Scientist: The target is a fluoroacetyl-CoA-specific thioesterase-like domain-containing protein from Oscillospiraceae, possibly just one domain of it: MIGEKNTVTFTVGPERLASHMGSGDLDVLATPAMIAEMERAACTLLARFLELGQTSVGTAMDVSHMSATPSGMAAEASAEIVAAEGRRVDFTVSARDAAGEIGRGTHSRVIVDAARFQQKTDAKAGAAE

The starting design is a 63-residue minibinder: SNAEAMARWLVRHGAAGATGVSVEVEESESDGIVSVSIRITYRNPDGERMVFDIRIRYPPDVS

Predicted structure:
């Protein structure tokens, strides 16, 4: 799985704006939203190689957020697997908008047993939906 | 602060279903680079203690 890549796309909608926290002077992509998309890219990628009953959880994210992205713009987040040892998997991650790269860094995940979690999720879906 | 708001947002969107959530935040600035360190500690559904360490750098505008 080392060398495998994934890219997810997203739009800078209202829920992803820094001004969502009450600023009002910057309608730009919030850093935590960029990080969440980078993690989604990595999680979705790793899931392709996991066995039934396994999932992964993030343990580290170390990134720079270098450029602001306006409200309404499309962006993408990418992940590449660069190391795997035991249950630990390490990634490079990046994000870009139409003007170029907006963030980059590293991410780590740990593979965990999801059997009990999957049972709880199925029960929630039947009750909470 | 912005860092605390980021940490809360990340917990809401990345750790749904987690219990025992605690967050430690550190901000610093040196040579125009703002750095934010966030440590999120929580328990997974099996009760195991989990840590998610996040470090964010905002470099100064470069040419």
């Amino acid at each position: 799985m080392i060398g495998e890549k994934n890219t997810v796309t997203f739009t800078v909608g209202p829920e992803r704006l820094a001004s969502h926290m009450g600023s009002g002077d910057l309608d730009v992509l919030a850093t935590p939203a960029m990080i969440a998309e980078m993690e989604r890219a990595a999680c979705t990628l790793l899931a392709r190689f996991l066995e039934l009953g396994q999932t992964s959880v993030g343990t580290a994210m170390d990134v720079s957020h270098m450029s602001a992205t306006p409200s309404g713009m499309a962006a993408e987040a990418s992940a590449e697997i660069v190391a795997a040892e035991g249950r630990r998997v390490d990634f490079t991650v990046s994000a870009r908008d139409a003007a170029g790269e907006i963030g980059r860094g590293t991410h780590s995940r740990v593979i965990v047993d999801a059997a009990r979690f999957q049972q709880k999720t199925d029960a929630k879906a039947g009750a909470a939906e | 602060s912005n860092a605390e708001a980021m940490a809360r947002w990340l917990v809401r969107h990345g750790a749904a279903g987690a219990t025992g959530v605690s967050v430690e935040v550190e901000e610093s600035e040196s040579d125009g680079i703002v750095s934010v360190s966030i440590r999120i500690t929580y328990r997974n559904p099996d009760g195991e203690r989990m840590v998610f360490d996040i470090r964010i750098r905002y470099p100064p505008d470069v040419s």

How does it sit?

Colleague: Its third strand pairs with a target strand, the backbones of binder Asp53, Arg55 and Arg57 hydrogen bonding along the target's Thr59 to His65 stretch. On its first helix, Met6, Trp9 and Leu10 cover the target surface around Pro32. All structures and binding effects here are computed, and none is measured.

Scientist: Binder Ile54 rests against target Met61. What does I54V do?

Colleague: Affinity is expected to stay about the same. Valine still reaches Met61, so isoleucine's extra carbon seems dispensable. The parent sequence keeps Ile54.

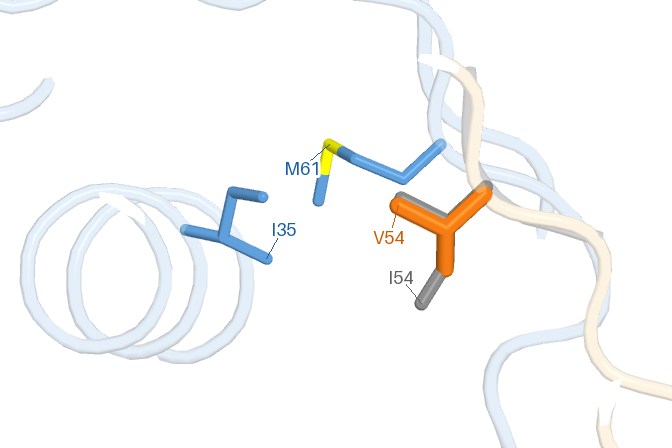
I54V beside target Ile35 and Met61, with the old side chain gray, the new one orange and target residues blue. Dashes in these pictures mark polar contacts in a single prediction; the text counts only contacts that most of the models share.

Scientist: And M50L+F52I? Met50 grazes target Val57, while Phe52 lies across target Glu39 and Gly58 through Met61.

Colleague: That mutant is expected to reduce affinity. Leu50 has no lasting contact and Ile52 keeps only Thr59, although binder Asp46 gains a salt bridge to target Lys120. Isoleucine probably cannot cover the surface a flat ring does, but the two substitutions are not separated.

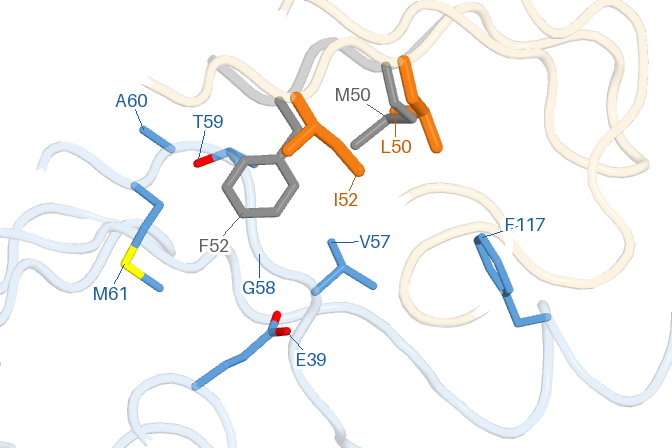
F52I and M50L with target Glu39, Val57 through Met61, and Phe117.

Scientist: Leu10 sits on target Pro32 and Ile35. What about L10Y?

Colleague: No real change in affinity is expected. Tyrosine meets the same residues, apparently fitting without adding anything, so Leu10 stays.

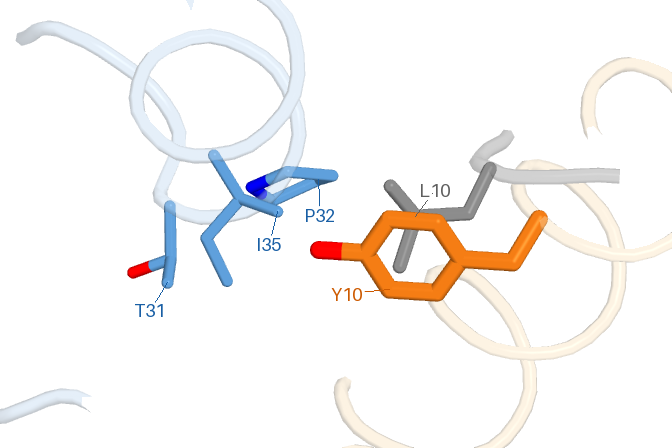
L10Y with target Thr31, Pro32 and Ile35.

Scientist: I54E+P59T changes the residues touching target Met61 and Met66, respectively. How does it fare?

Colleague: It is expected to reduce affinity sharply. The binder shifts, Thr59 only brushes target His65, and binder Tyr58 loses its hold on target Thr31. Glu54 still meets Met61, but a charge probably suits that nonpolar neighbor poorly. Losing the rigid proline may matter too.

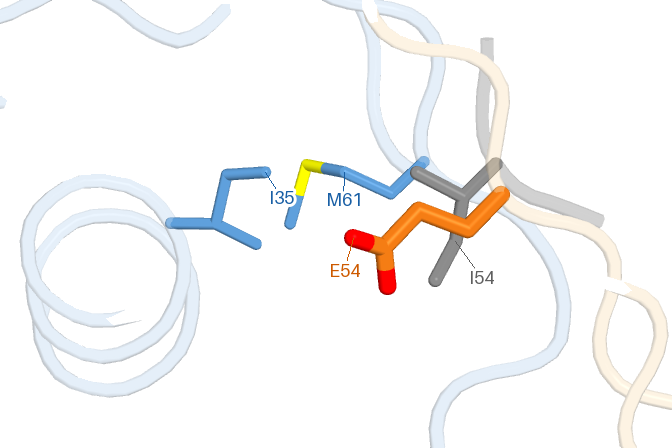
I54E with target Ile35 and Met61.

Scientist: Take N2M+I56R. Asn2 has no stable partner, and Ile56 nestles against target Thr31 and Ile35.

Colleague: A large reduction in affinity is expected, and the binder can no longer be placed reliably. With no contacts to read, I can only infer that a long, charged arginine is a poor match for that largely nonpolar site.

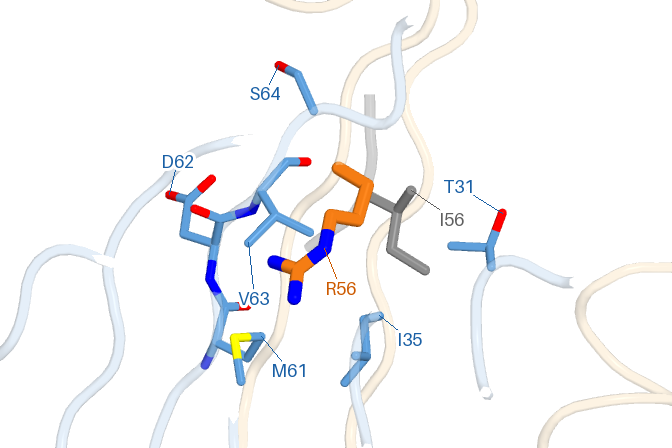
I56R, overlaid on the parent's pose, with target Thr31, Ile35 and Met61 through Ser64.

Scientist: What of F52Y+Y58K? Phe52 covers the patch by target Glu39, while Tyr58 hydrogen bonds to target Thr31 and leans on it and His65.

Colleague: The pair is expected to enhance affinity and becomes the parent sequence. Tyr52 preserves the ring's packing and adds a hydrogen bond to Glu39, whereas Lys58 hardly reaches Thr31 or His65. The binder's tail also engages, Val62 with target His65 and Ser67, and Ser63 with target Ser23. The new hydroxyl is a plausible contributor, but neither substitution can take the credit alone.

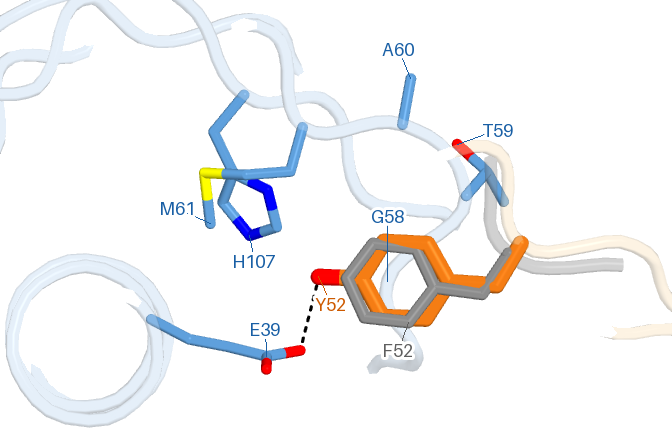
F52Y with target Glu39, Gly58 through Met61, and His107.

Scientist: Arg57 pairs with the target strand, forms a salt bridge to target Asp62 and hydrogen bonds to target Ser64. What happens with R57V?

Colleague: Valine is expected to reduce affinity. The backbone pairing with target Val63 and His65 survives, but the side-chain interactions vanish, and new contacts with target Phe117 and Lys120 do not compensate. Arginine's charge and reach seem to matter here, so it stays.

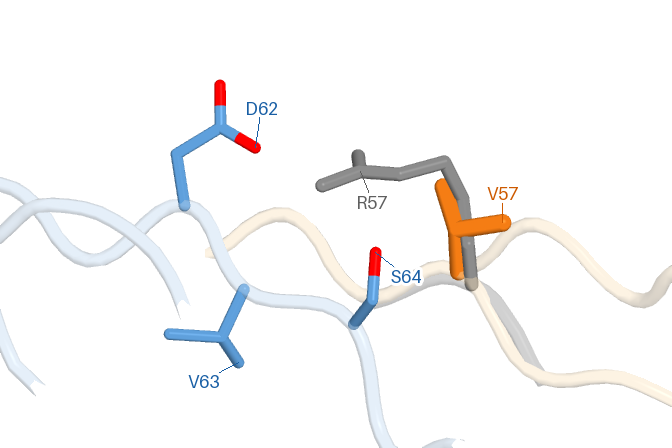
R57V with target Asp62, Val63 and Ser64.

Scientist: How about Y42N+I56A? Tyr42 skims target Val57, and Ile56 sits on target Thr31 and Ile35.

Colleague: Together they are expected to reduce affinity. Asn42 finds a hydrogen bond to target Lys124, but Ala56 scarcely reaches Thr31, Ile35 or Val63, and binder Pro45 and Asp46 lose contacts. Alanine likely leaves the site underfilled. Taken with the arginine mutant, that suggests position 56 needs nonpolar bulk.

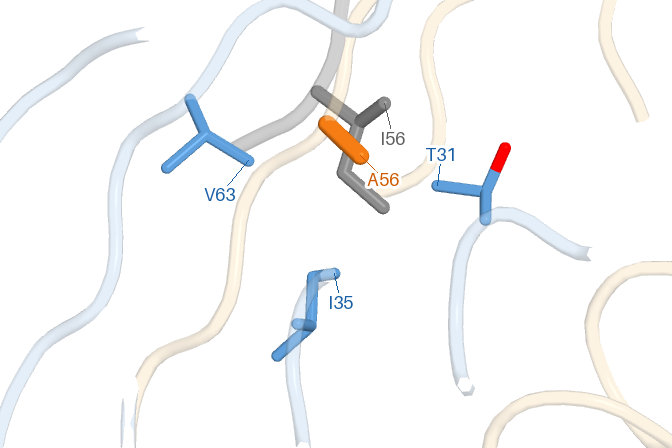
I56A with target Thr31, Ile35 and Val63.

Scientist: Consider D46N+S63Q. Asp46 touches target Arg116 and pairs with Lys120, and Ser63 makes backbone hydrogen bonds with target Ser23 and Thr31.

Colleague: This mutant is expected to enhance affinity, and both substitutions carry forward. Asn46 trades the salt bridge for a hydrogen bond to the backbone of target Asp113. Gln63 keeps the Ser23 bond, lies against target Gly24 and Leu26, and hydrogen bonds to the backbone of Asp25 and Leu26. Its longer reach and amide plausibly suit that loop, though Asn46 may contribute too.

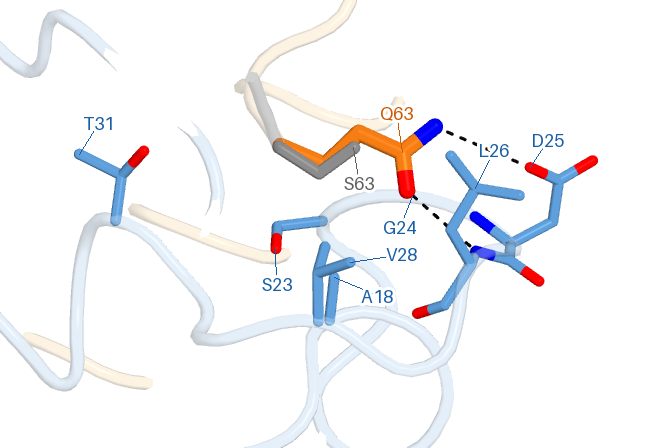
S63Q with target Ala18, Ser23 through Leu26, Val28 and Thr31.

Scientist: And R57P+V62Q? Arg57 has its strand pairing and salt bridge, and Val62 rests on target His65 and Ser67.

Colleague: The expectation is greatly reduced affinity, with no dependable binding position. Proline lacks the backbone NH used in strand pairing and also removes the charge, so it is the likelier cause. The effect of Gln62 cannot be read separately.

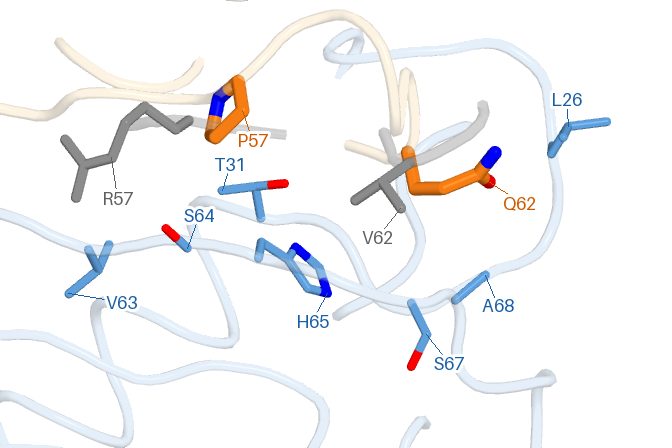
R57P and V62Q, overlaid on the parent's pose, with target Leu26, Thr31, Val63 through His65, Ser67 and Ala68.

Scientist: What about I56D+K58Y? Ile56 contacts target Thr31 and Ile35, and Lys58 now lies against target His65.

Colleague: Those are expected to reduce affinity severely, and the placement is again uncertain. The starting design accommodates Tyr58, so suspicion falls on Asp56. Burying a charge of either sign against Ile35 is probably costly.

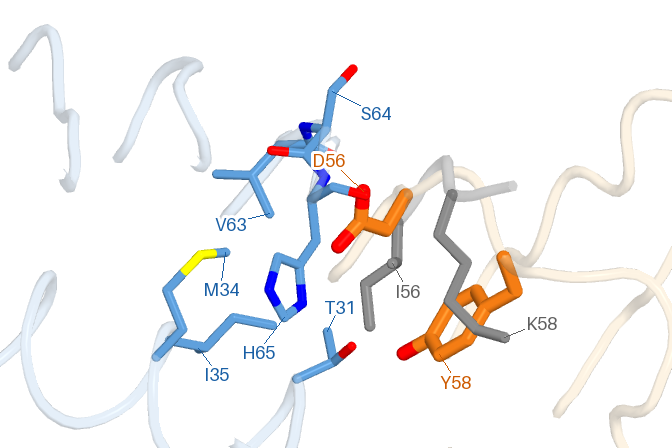
I56D and K58Y, overlaid on the parent's pose, with target Thr31, Met34, Ile35 and Val63 through His65.

Scientist: In W9Y+N46Y, Trp9 starts out on target Met21, Pro32 and Ala36, and Asn46 bonds to target Asp113. What follows?

Colleague: Affinity is expected to be essentially unchanged, so the parent sequence stands. Tyr9 covers Met21, Pro32 and Ala33, while Tyr46 touches target Arg116 and Phe117 and hydrogen bonds to their backbone. Binder Met6 slips off target Thr31. Gains and losses may simply balance.

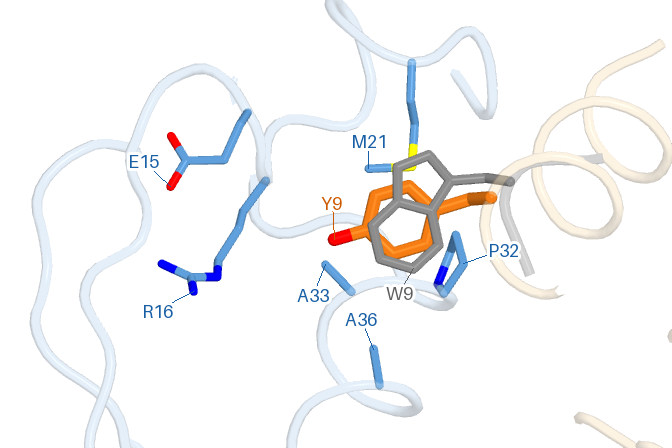
W9Y with target Glu15, Arg16, Met21, Pro32, Ala33 and Ala36.

Scientist: Neither Gly14 nor Ala18 of the binder has a steady target contact. What does G14L+A18G do?

Colleague: It is expected to enhance affinity, making this the parent sequence. Leu14 reaches target Glu39, while Gly18 stays out of contact and binder Tyr52 loses touch with target Met61. Leucine may help by extending the helix's contact surface, and it generally suits helices better than glycine, but Gly18 could play a part.

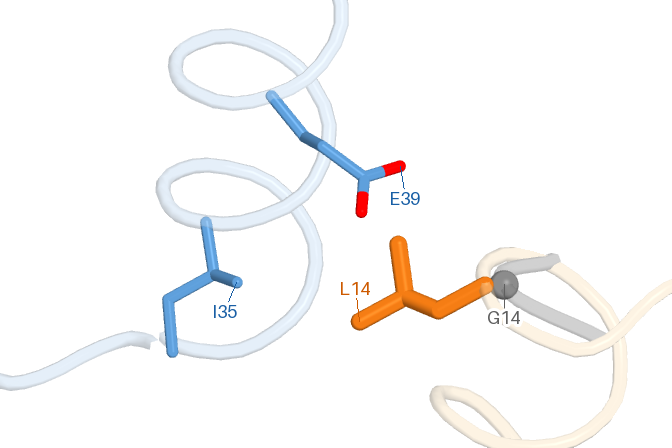
G14L with target Ile35 and Glu39.

Scientist: K58Y+Q63S restores two starting residues. Lys58 touches target His65, and Gln63 holds the target's Ser23 to Leu26 loop and Thr31. How does that turn out?

Colleague: Reverting them is expected to reduce affinity. Tyr58 regains its hydrogen bond to Thr31, but Ser63 makes no lasting contact, and the Val62 contact with His65 and the Asn46 bond to target Asp113 disappear. The anchored tail seems worth more than the recovered bond, so Lys58 and Gln63 remain.

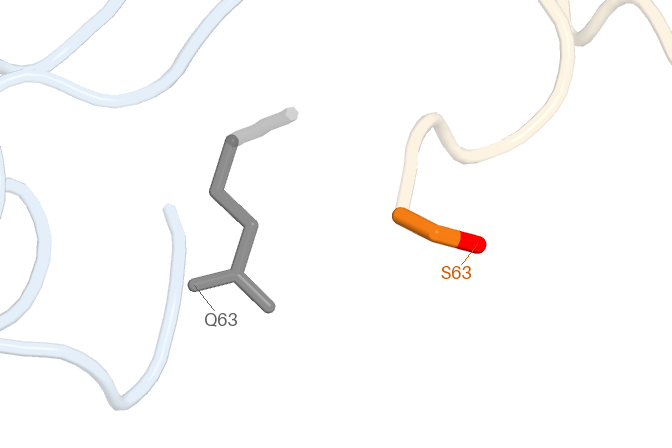
Q63S, with the parent binder overlaid on the mutant's pose and no target residue near enough to draw.

Scientist: And R55I+K58F? Arg55 pairs with the target strand and has a salt bridge to target Asp62, while Lys58 meets target His65.

Colleague: Here too, affinity is expected to be reduced. Ile55 keeps the backbone bonds and still touches Asp62, but cannot form the salt bridge. Phe58 contacts target Thr31 and His65, while binder Asn46 and Arg57 lose hydrogen bonds to target Asp113 and Ser64. The missing charge is a reasonable explanation, though the ring at 58 may also interfere.

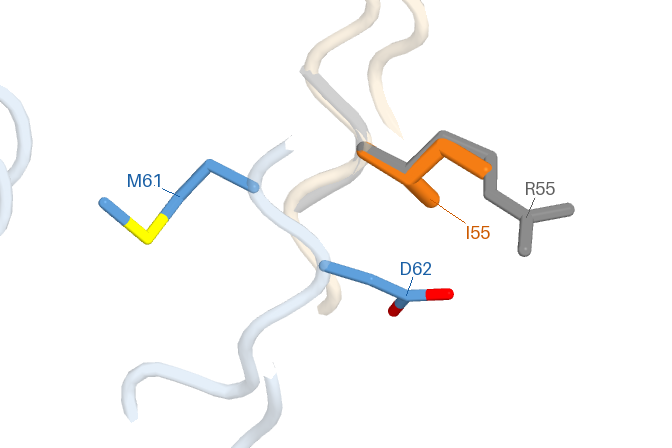
R55I with target Met61 and Asp62.

Scientist: Binder Ala15 is in a loop, with no regular target partner. What about A15L?

Colleague: On its own it is expected to enhance affinity, and it joins the parent sequence. Leu15 has no steady contact either, so direct packing does not explain the gain. Binder Leu14 now reaches target Ala36 and Gln63 adds a hydrogen bond to target Asp25, which hints at an indirect adjustment.

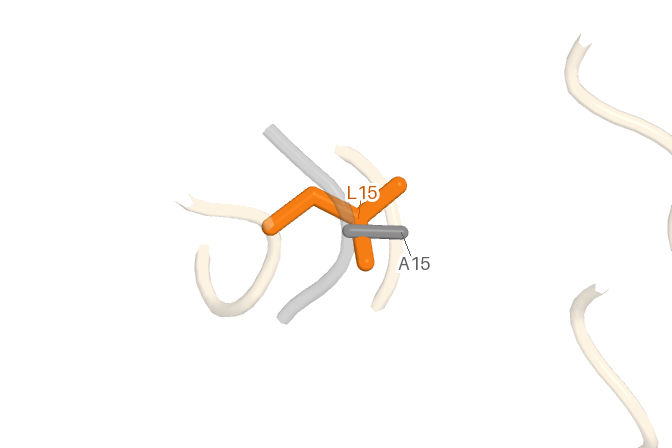
A15L, with no target residue near enough to draw.

Scientist: What about P45G+Y52F? Pro45 now has no consistent contact, while Tyr52 hydrogen bonds to target Glu39 and covers it and Gly58 through Ala60.

Colleague: That combination is expected to reduce affinity. Phe52 keeps Gly58 through Ala60 but loses Glu39 entirely, and Gly45 just brushes target Ala115. This fits a useful role for the hydroxyl, though a more flexible loop could also be responsible.

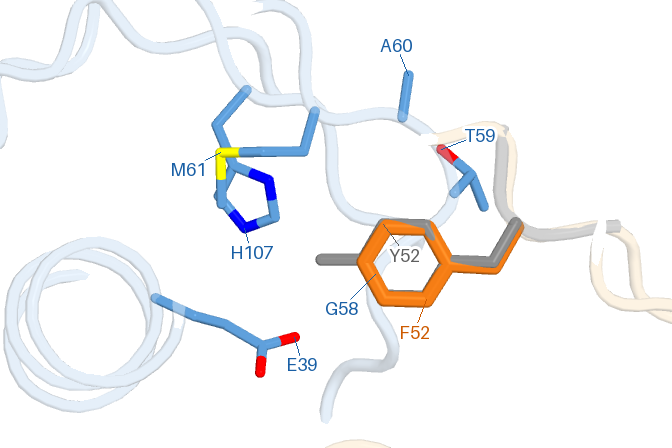
Y52F with target Glu39, Gly58 through Met61, and His107.

Scientist: Which design comes out best overall?

Colleague: The one carrying G14L+A15L+A18G+D46N+F52Y+Y58K+S63Q. It is expected to enhance affinity greatly over the start, and its interface is predicted with confidence.

Its sequence is: SNAEAMARWLVRHLLAGGTGVSVEVEESESDGIVSVSIRITYRNPNGERMVYDIRIRKPPDVQ

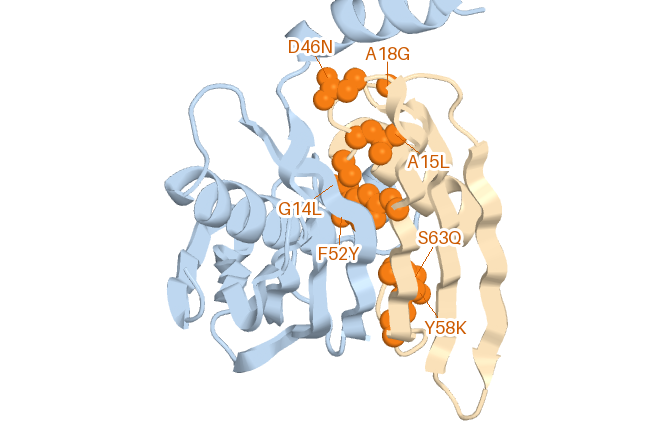
The whole final complex, with the target pale blue, the binder pale orange and side chains that differ from the start as orange spheres.

Scientist: So what does this target want from a binder?

Colleague: The predictions favor a strand that pairs through binder positions 53, 55 and 57, with arginines at 55 and 57 near target Asp62. They favor isoleucine at 56 against target Thr31 and Ile35, isoleucine or valine at 54 against Met61, and tyrosine at 52 to cover the target strand and bond to Glu39.

On the helix, they favor an aromatic at 9 and leucine or tyrosine at 10 over target Pro32, then leucine at 14 by target Ala36 and Glu39, with another at 15 acting indirectly. In the tail, Gln63 suits the target's Ser23 to Leu26 loop, alongside binder Lys58 and Val62. They disfavor charge at 54 or 56, a small residue at 56, proline at 57 and loss of the ring at 52, although each of those appears only in combination with another substitution.